Scientist: The target is a HalOD1 output domain-containing protein from Halobacteria, possibly just one domain of it: MSETASDAVRTDYHGTRPSEAVVLAVADARDTDPLDLEPLNNVIDPDALDRLFQSAGEESTVGELSFTMEGCEVVVHGDGDIVVTPPVTADEGGGPVAVRED

The starting design is an antibody Fv: VH: QVQLQESGAEVMKPGASVKISCKATGYDITDDDIEWVKQRPGHGLEWIGEIVPGLGIPYYNEKFKGKATFTADTSSNTAYMQLSSLTSEDSAVYYCARFNDTDSYWGQGTTLTVSS VL: DIELTQSPATLSVTPGDSVSLSCRASQSVGNNLHWYQQKSHESPRLLIKYASTLQSGIPSRFSGSGSGTDFTLSINSVETEDFGMYFCQQTGGVDYTFGGGTKLEIK

In silico complex, binder last:
Amino acid sequence: MSETASDAVRTDYHGTRPSEAVVLAVADARDTDPLDLEPLNNVIDPDALDRLFQSAGEESTVGELSFTMEGCEVVVHGDGDIVVTPPVTADEGGGPVAVRED
Amino acid sequence: QVQLQESGAEVMKPGASVKISCKATGYDITDDDIEWVKQRPGHGLEWIGEIVPGLGIPYYNEKFKGKATFTADTSSNTAYMQLSSLTSEDSAVYYCARFNDTDSYWGQGTTLTVSS
Amino acid sequence: DIELTQSPATLSVTPGDSVSLSCRASQSVGNNLHWYQQKSHESPRLLIKYASTLQSGIPSRFSGSGSGTDFTLSINSVETEDFGMYFCQQTGGVDYTFGGGTKLEIK
């Protein structure tokens, strides 16, 4: 664990699309070029992700959304925060998607 | 100078597929999104979607999901749009465009004619 | 999708007249409303971005106003090169949309 207890990448999606922020955060968590990641489309529909958290004129009622990408646990929060936790072992792949309402 | 050069006009049969290219010069295509727009007489302008070439993320207008597929080749500085299962309703002029906070640049348009 | 309704559909004027074109959104887009001009056989050209910001290289006789759902493009003293189609575009929603256009033609 080179970044010790705070290996998670924390960012937000204020001023950008949640989908773009997720890809950048996963690339950062994997220390790799965003273009070398598996396409976000393979894990979650980028338009659907964006609609859940950033609708024109209205706030989302979704509390958080979690899924796995590149072996990282990705959590997108309705308050604008994104947390990406890299895998304990480097080769874990994608996993199920979950949506919760606060 | 920033320019977007689209591929030439196409005449296609119903049921076929076509791939329209959009070559960027004057900037690195990974610096901004590439938008795709359809224009038919009497139907105005329709946003098909966009691709974020630097992140490899396509976004599609729901009306065009399953019809359009966006790709980009960063080594040739070129974006592509493929249209599948062509019908006469796909006959239109197709633009690629670059929108950013400073400027708006449009390709010259690609005329697609789908006829039997 | 957010619908944009432009009015009038056609506006016939004499050069030198001042005109206003309307764009109404079906729900608020904040200031994420842009105006384009398109002449016959040409690509669209951006005139106004973010409701009221004049694009570089566009004559100052063009101006935009409004926010939320009601927007106006104004042309002070129309010139012969101004005839053509005018479209509004919103980028406030997930899917971008364009208005149906207003044709500005010589009377």

How does it sit on the target?

Colleague: It has no reliable predicted placement. All structures and outcomes here are computed, and none comes from an assay. Residues are numbered sequentially along each chain, without an antibody numbering scheme.

Scientist: Is VH Gly56→Ile, in CDR-H2, a favourable change?

Colleague: No, it is predicted to be unfavourable. Neither version settles into a trustworthy pose, so there are no contacts to explain why. The starting design remains the incumbent, our best so far.

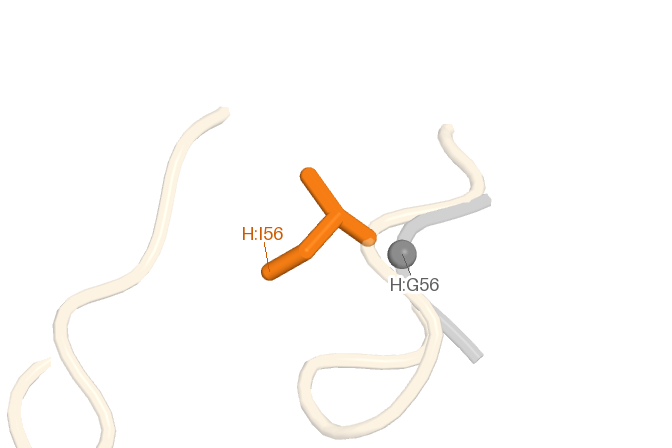
VH Gly56→Ile, with the old binder laid onto the new pose and no target residue near enough to draw; close-ups show old side chains in gray, new ones in orange and target residues in blue. These views use one predicted model apiece and draw its polar contacts as dashes; some don't hold up in repeat predictions, and the text doesn't count them.

Scientist: Does VH Gly56→Met improve binding, or is it a liability?

Colleague: It improves predicted binding and becomes the incumbent. A credible pose appears, with Met56 against target Leu35. Methionine's flexible, nonpolar side chain may reach that leucine, where glycine has nothing to offer. Hydrophobicity alone cannot explain it, given the isoleucine result.

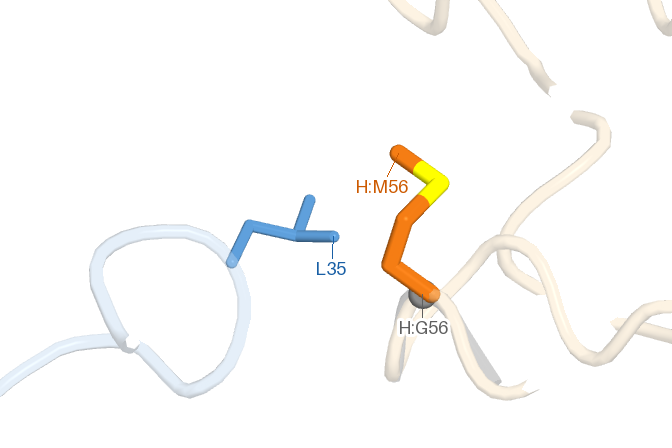
VH Gly56→Met with target Leu35.

Scientist: Does VL Asp95→His, in CDR-L3, make the binder stick better?

Colleague: Yes, far better in the prediction, and it is carried forward. Asp95 forms a salt bridge with target Arg51, but also sits near the like-charged target Asp47. Histidine gives up the bridge and hydrogen-bonds to Asp47. Replacing that repulsion with a polar bond seems to be worth more than the bridge.

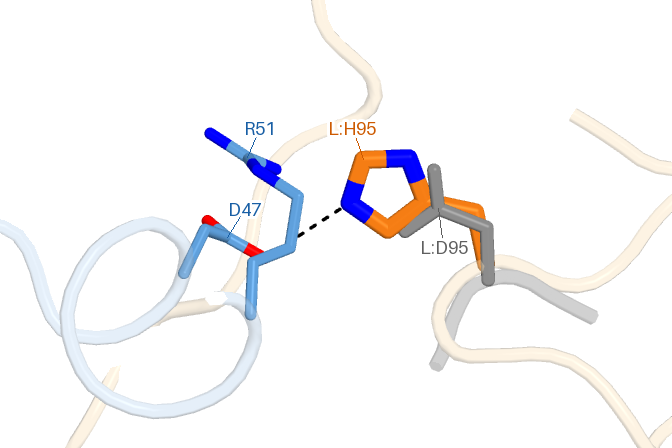
VL Asp95→His with target Asp47 and Arg51.

Scientist: Say what VH Tyr59→Gln, in CDR-H2, does to the interaction.

Colleague: It greatly loosens the modelled interaction, so Tyr59 stays. The tyrosine lies against target Arg17, Ser19, Pro46 and Asp47, and hydrogen-bonds to Ser19. With glutamine, no dependable pose remains. Glutamine can hydrogen-bond too, but presumably cannot replace the ring's broad surface.

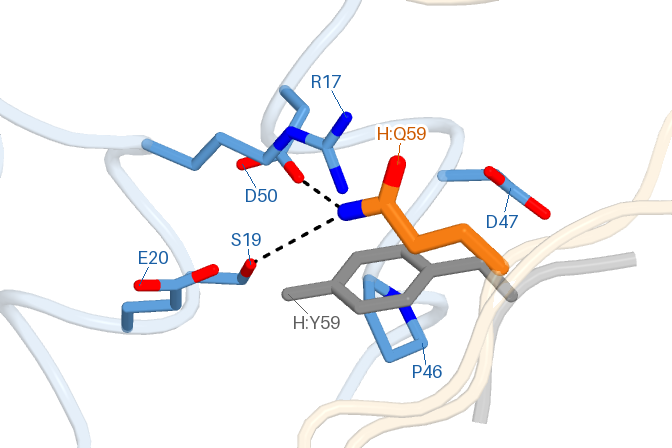
VH Tyr59→Gln with target Arg17, Ser19, Pro46 and Asp47.

Scientist: Are VH Asp33→Asn in CDR-H1 and VH Pro53→Val in CDR-H2 favourable together?

Colleague: Yes, the pair is predicted to be favourable, and both join the incumbent. Asp33 sits near target Glu20, another acid, whereas neutral Asn33 makes no lasting target contact. Position 53 only grazes target Leu35 either way, and VH Tyr59 loses its packing against target Ser19. Relief of repulsion is plausible, but neither mutation can be credited alone.

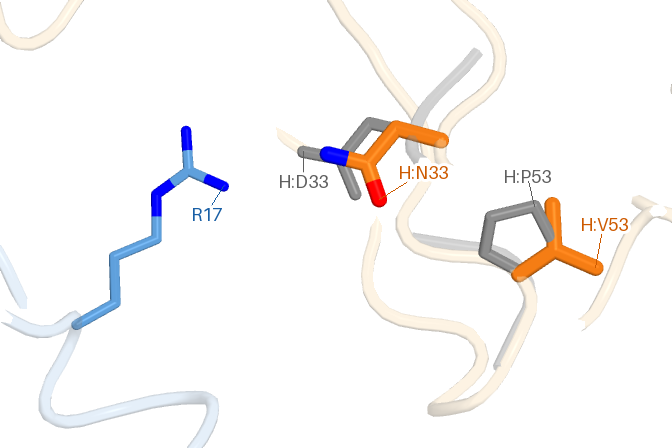
VH Asp33→Asn and VH Pro53→Val with target Arg17.

Scientist: Is VH Glu50→Tyr, in CDR-H2, an improvement or a liability?

Colleague: It's a severe predicted liability, and the incumbent stands. Glu50 forms a salt bridge with target Arg17, while the tyrosine variant cannot be placed with confidence. The charge pair probably anchors the loop, although the added bulk could also hurt.

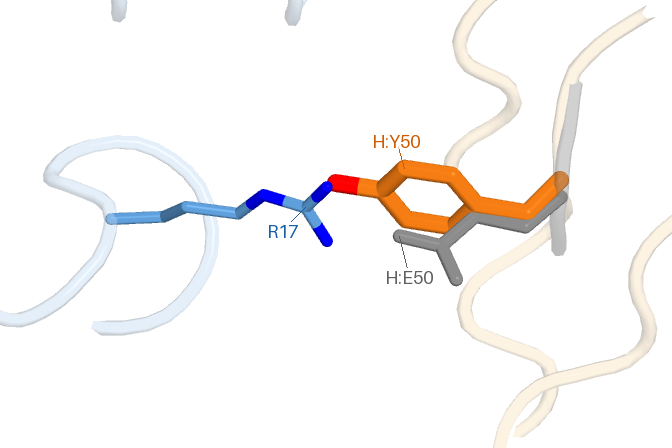
VH Glu50→Tyr, laid onto the earlier design's pose, with target Arg17.

Scientist: Does VH Tyr59→Leu make it hold the target better?

Colleague: No, predicted binding is worse, so we keep tyrosine. Leucine still rests against target Arg17, Pro46 and Asp47, but loses the hydrogen bond to Ser19. VH Val52 gains contact with target Glu20, and VH Ile57 with Ser19, without making up the difference. Nonpolar packing alone appears insufficient here.

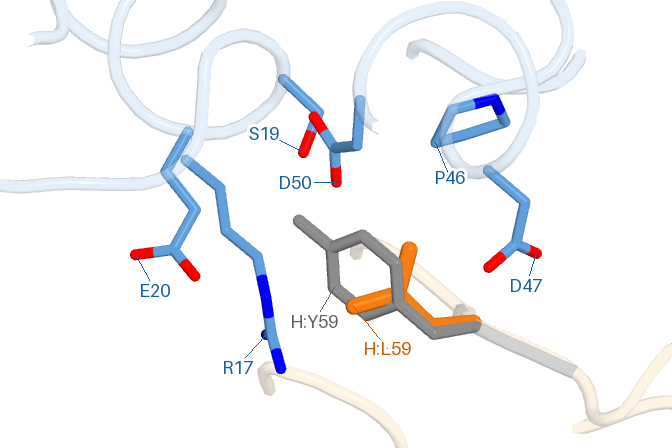
VH Tyr59→Leu with target Arg17, Ser19, Pro46 and Asp47.

Scientist: What does VH Pro58→Met, in CDR-H2, do to the interaction?

Colleague: It tightens the modelled interaction and enters the incumbent. Both residues lie against target Asn41, but Met58 adds a backbone hydrogen bond to it. Packing also appears between VH Met56 and target Pro39, VH Tyr59 and target Ser19, and VL His95 and target Asp47. Proline lacks an amide hydrogen and restricts the backbone, so removing it may matter as much as adding methionine.

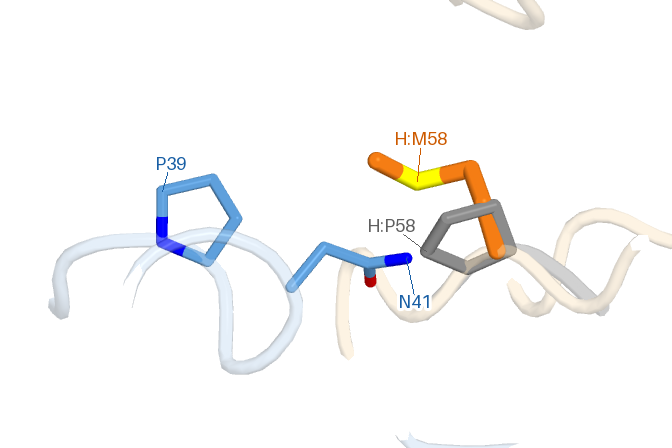
VH Pro58→Met with target Pro39 and Asn41.

Scientist: Would VH Met56→Thr be favourable?

Colleague: It is predicted to be neutral, and Met56 stays. Methionine touches target Leu35 and Pro39, while the shorter threonine keeps only Pro39. The Leu35 contact therefore looks dispensable in this incumbent, perhaps because the rest of the interface now holds the pose.

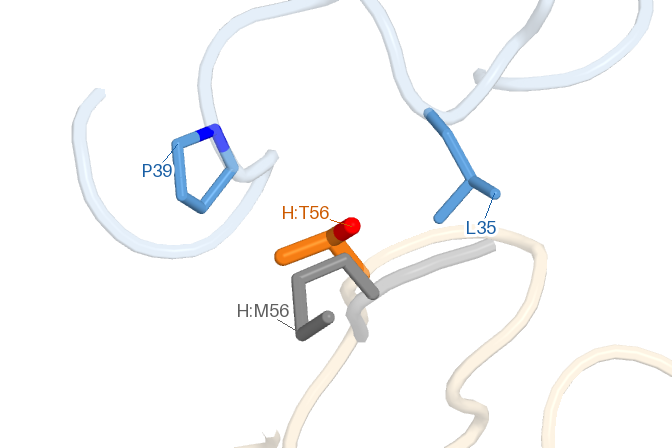
VH Met56→Thr with target Leu35 and Pro39.

Scientist: Does VH Ile57→Tyr, in CDR-H2, help binding or harm it?

Colleague: It badly harms predicted binding and is dropped. Ile57 nestles against target Glu20, Val23 and Pro46, and with tyrosine the pose becomes uncertain. I infer that this spot suits a compact nonpolar group and has too little room for the ring.

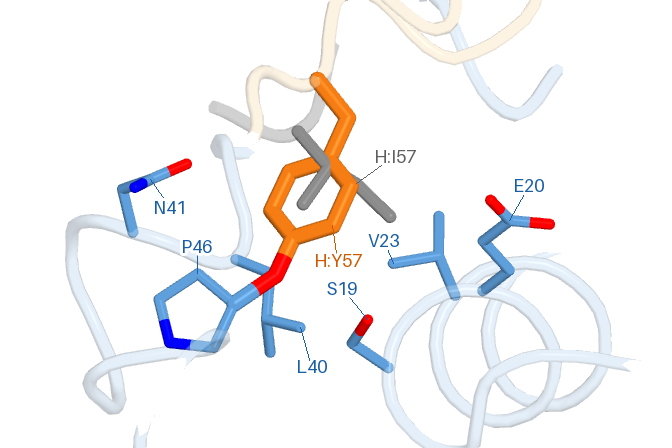
VH Ile57→Tyr with target Glu20, Val23 and Pro46.

Scientist: Does the binder stick better with VH Tyr59→Trp?

Colleague: No, predicted binding stays roughly where it is, and so does the incumbent. Tryptophan keeps contact with target Arg17, Pro46 and Asp47, trades Ser19 for Glu20, and hydrogen-bonds to Asp50 in place of Ser19. VH Ile57 picks up target Ser19, while VH Met56 loses target Pro39. Another aromatic ring with a hydrogen-bond donor can apparently do tyrosine's job.

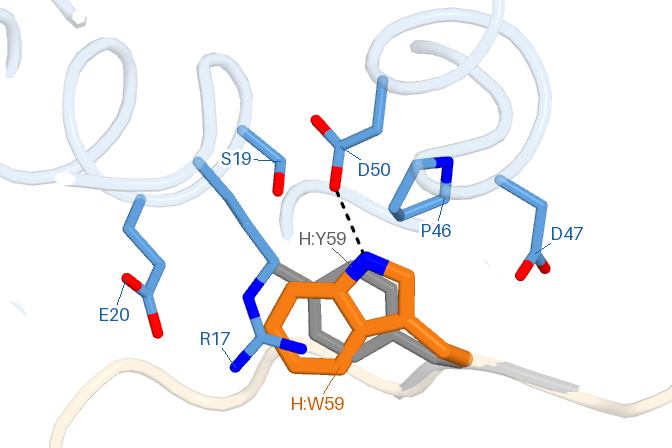
VH Tyr59→Trp with target Arg17, Ser19, Glu20, Pro46, Asp47 and Asp50.

Scientist: Say how VH Tyr59→Asp affects the interaction.

Colleague: It loosens the predicted interaction, so it isn't kept. Aspartate makes a salt bridge with target Arg17, but gives up the ring's packing and the Ser19 bond, and brings negative charge near target Asp47. That residue loses its backbone hydrogen bond with VH Tyr60 and its salt bridge with VH Lys65. VH Met56 also leaves target Pro39. New contacts, from VH Ile57 to target Ser19 and a hydrogen bond from VL His95 to target Arg51, seem too little to compensate.

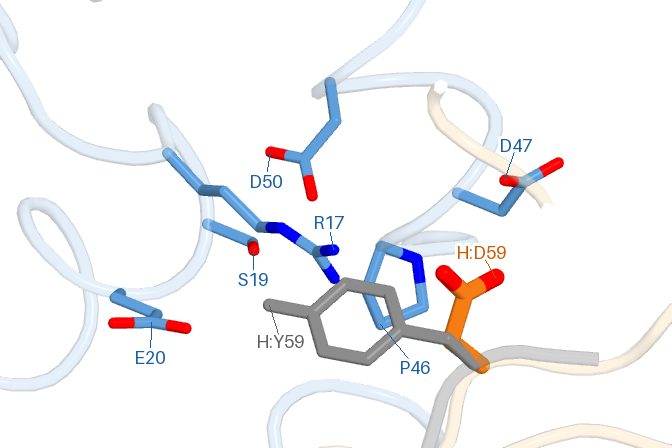
VH Tyr59→Asp with target Arg17, Ser19, Pro46 and Asp47.

Scientist: Is VL Gln27→Phe, in CDR-L1, a favourable mutation?

Colleague: It is neither favourable nor harmful in the prediction, and the incumbent is unchanged. Glutamine only brushes target Ala56, and phenylalanine finds no steady partner. This position is probably too peripheral for a ring to add anything.

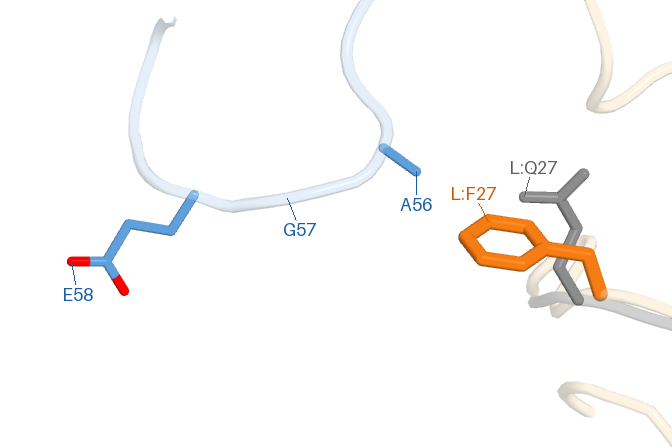
VL Gln27→Phe with target Ala56, Gly57 and Glu58.

Scientist: Does VH Gly54→Asn, in CDR-H2, improve binding, or is it a liability?

Colleague: Neither; it is computed to be neutral, and Gly54 stays. Both residues merely skim target Pro34 and Leu35. There seems to be room for the amide, but no hydrogen-bond partner for it on the target.

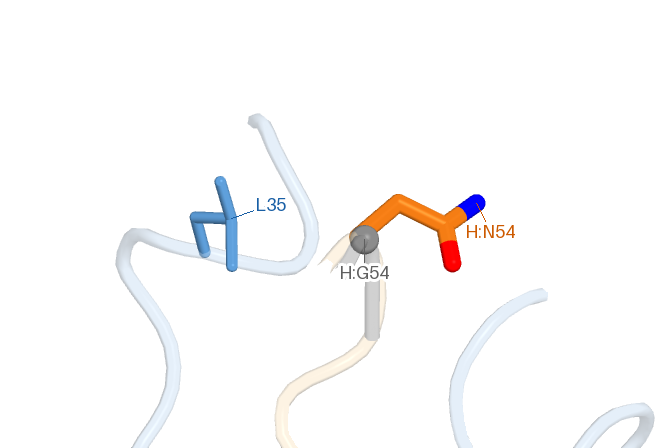
VH Gly54→Asn with target Leu35.

Scientist: Do VH Gly54→Glu and VH Tyr59→Val together make it stick better?

Colleague: No, they make predicted binding worse, and neither is retained. Glu54, like glycine, hardly reaches target Pro34 and Leu35. Val59 touches only target Asp47, giving up Arg17, Pro46 and Ser19, hydrogen bond included. VH Tyr60 loses its backbone bond to Asp47, though VH Ile57 gains contact with Ser19. Losing the ring is the likelier cause, given the other results at 59, but this step cannot separate the mutations.

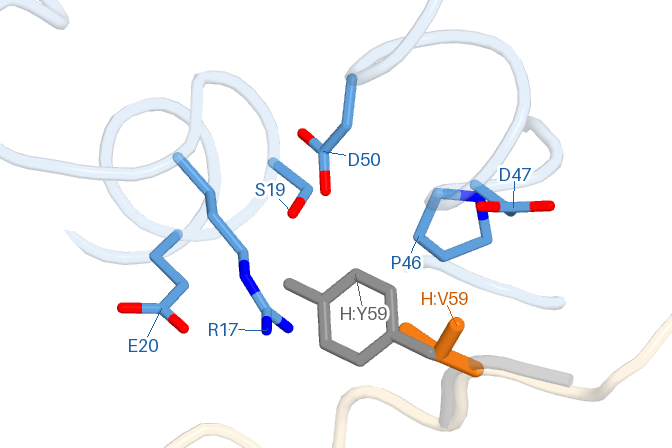
VH Tyr59→Val with target Arg17, Ser19, Pro46 and Asp47.

Scientist: What does VH Ile57→Lys do to the interaction?

Colleague: It sharply loosens the modelled interaction, so Ile57 stays. Isoleucine's fit against target Glu20, Val23 and Pro46 gives way to a complex with no reliable pose. Lysine might seem a partner for Glu20, but its length and charge probably sit poorly beside valine and proline. Like the tyrosine result, this suggests a need for compact, nonpolar packing.

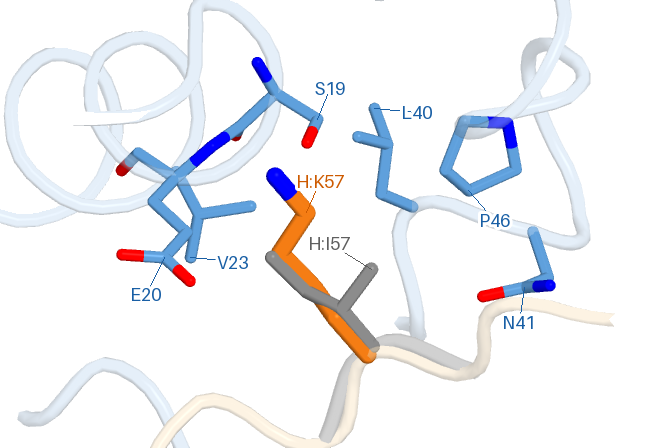
VH Ile57→Lys, laid onto the earlier design's pose, with target Glu20, Val23 and Pro46.

Scientist: Which design comes out best overall?

Colleague: The one carrying VH Asp33→Asn, Pro53→Val, Gly56→Met and Pro58→Met, with VL Asp95→His. It is predicted to bind far better than the start, with a confidently modelled interface. Its sequence is: VH: QVQLQESGAEVMKPGASVKISCKATGYDITDDNIEWVKQRPGHGLEWIGEIVVGLMIMYYNEKFKGKATFTADTSSNTAYMQLSSLTSEDSAVYYCARFNDTDSYWGQGTTLTVSS VL: DIELTQSPATLSVTPGDSVSLSCRASQSVGNNLHWYQQKSHESPRLLIKYASTLQSGIPSRFSGSGSGTDFTLSINSVETEDFGMYFCQQTGGVHYTFGGGTKLEIK

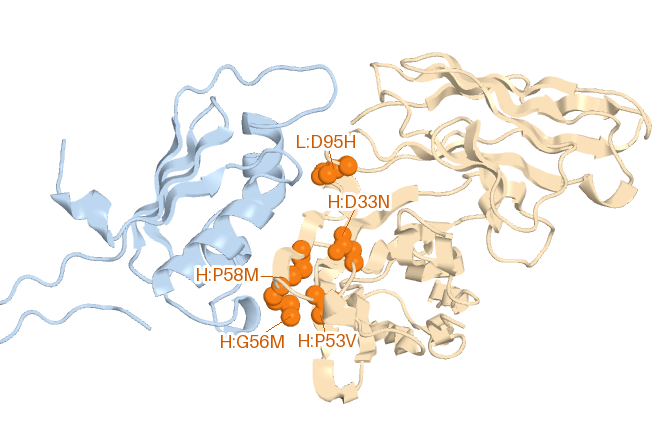
The whole final complex, with the target in pale blue, the binder in pale orange and side chains that differ from the start as orange spheres.

Scientist: So what does this target want from a binder?

Colleague: The predictions favour an interface carried mainly by CDR-H2. They call for an acid at VH 50 facing target Arg17, a compact nonpolar residue at VH 57 against target Val23 and Pro46, and a hydrogen-bonding aromatic, tyrosine or tryptophan, at VH 59. At VH 58, methionine beats proline and makes a backbone bond to target Asn41. At VH 56, methionine or threonine serves beside target Pro39.

Target Asp47 is met by hydrogen-bond donors and positive charge: VL His95, the backbone of VH Tyr60, and VH Lys65, which also pairs with target Asp45. VH Leu55 covers target Glu20, Val23, Leu24 and Pro34, and VL Val94 rests on target Asp50 and Arg51. Of these supporting positions, only VL 95 is varied, so the needs of the others are less certain.

The predictions argue against acids near target Asp47, even when they gain a salt bridge, and against losing the charge pair at VH 50, putting bulk or charge at VH 57, or removing the ring at VH 59. The marginal positions VH 54 and VL 27 show no predicted gain from the mutations tried.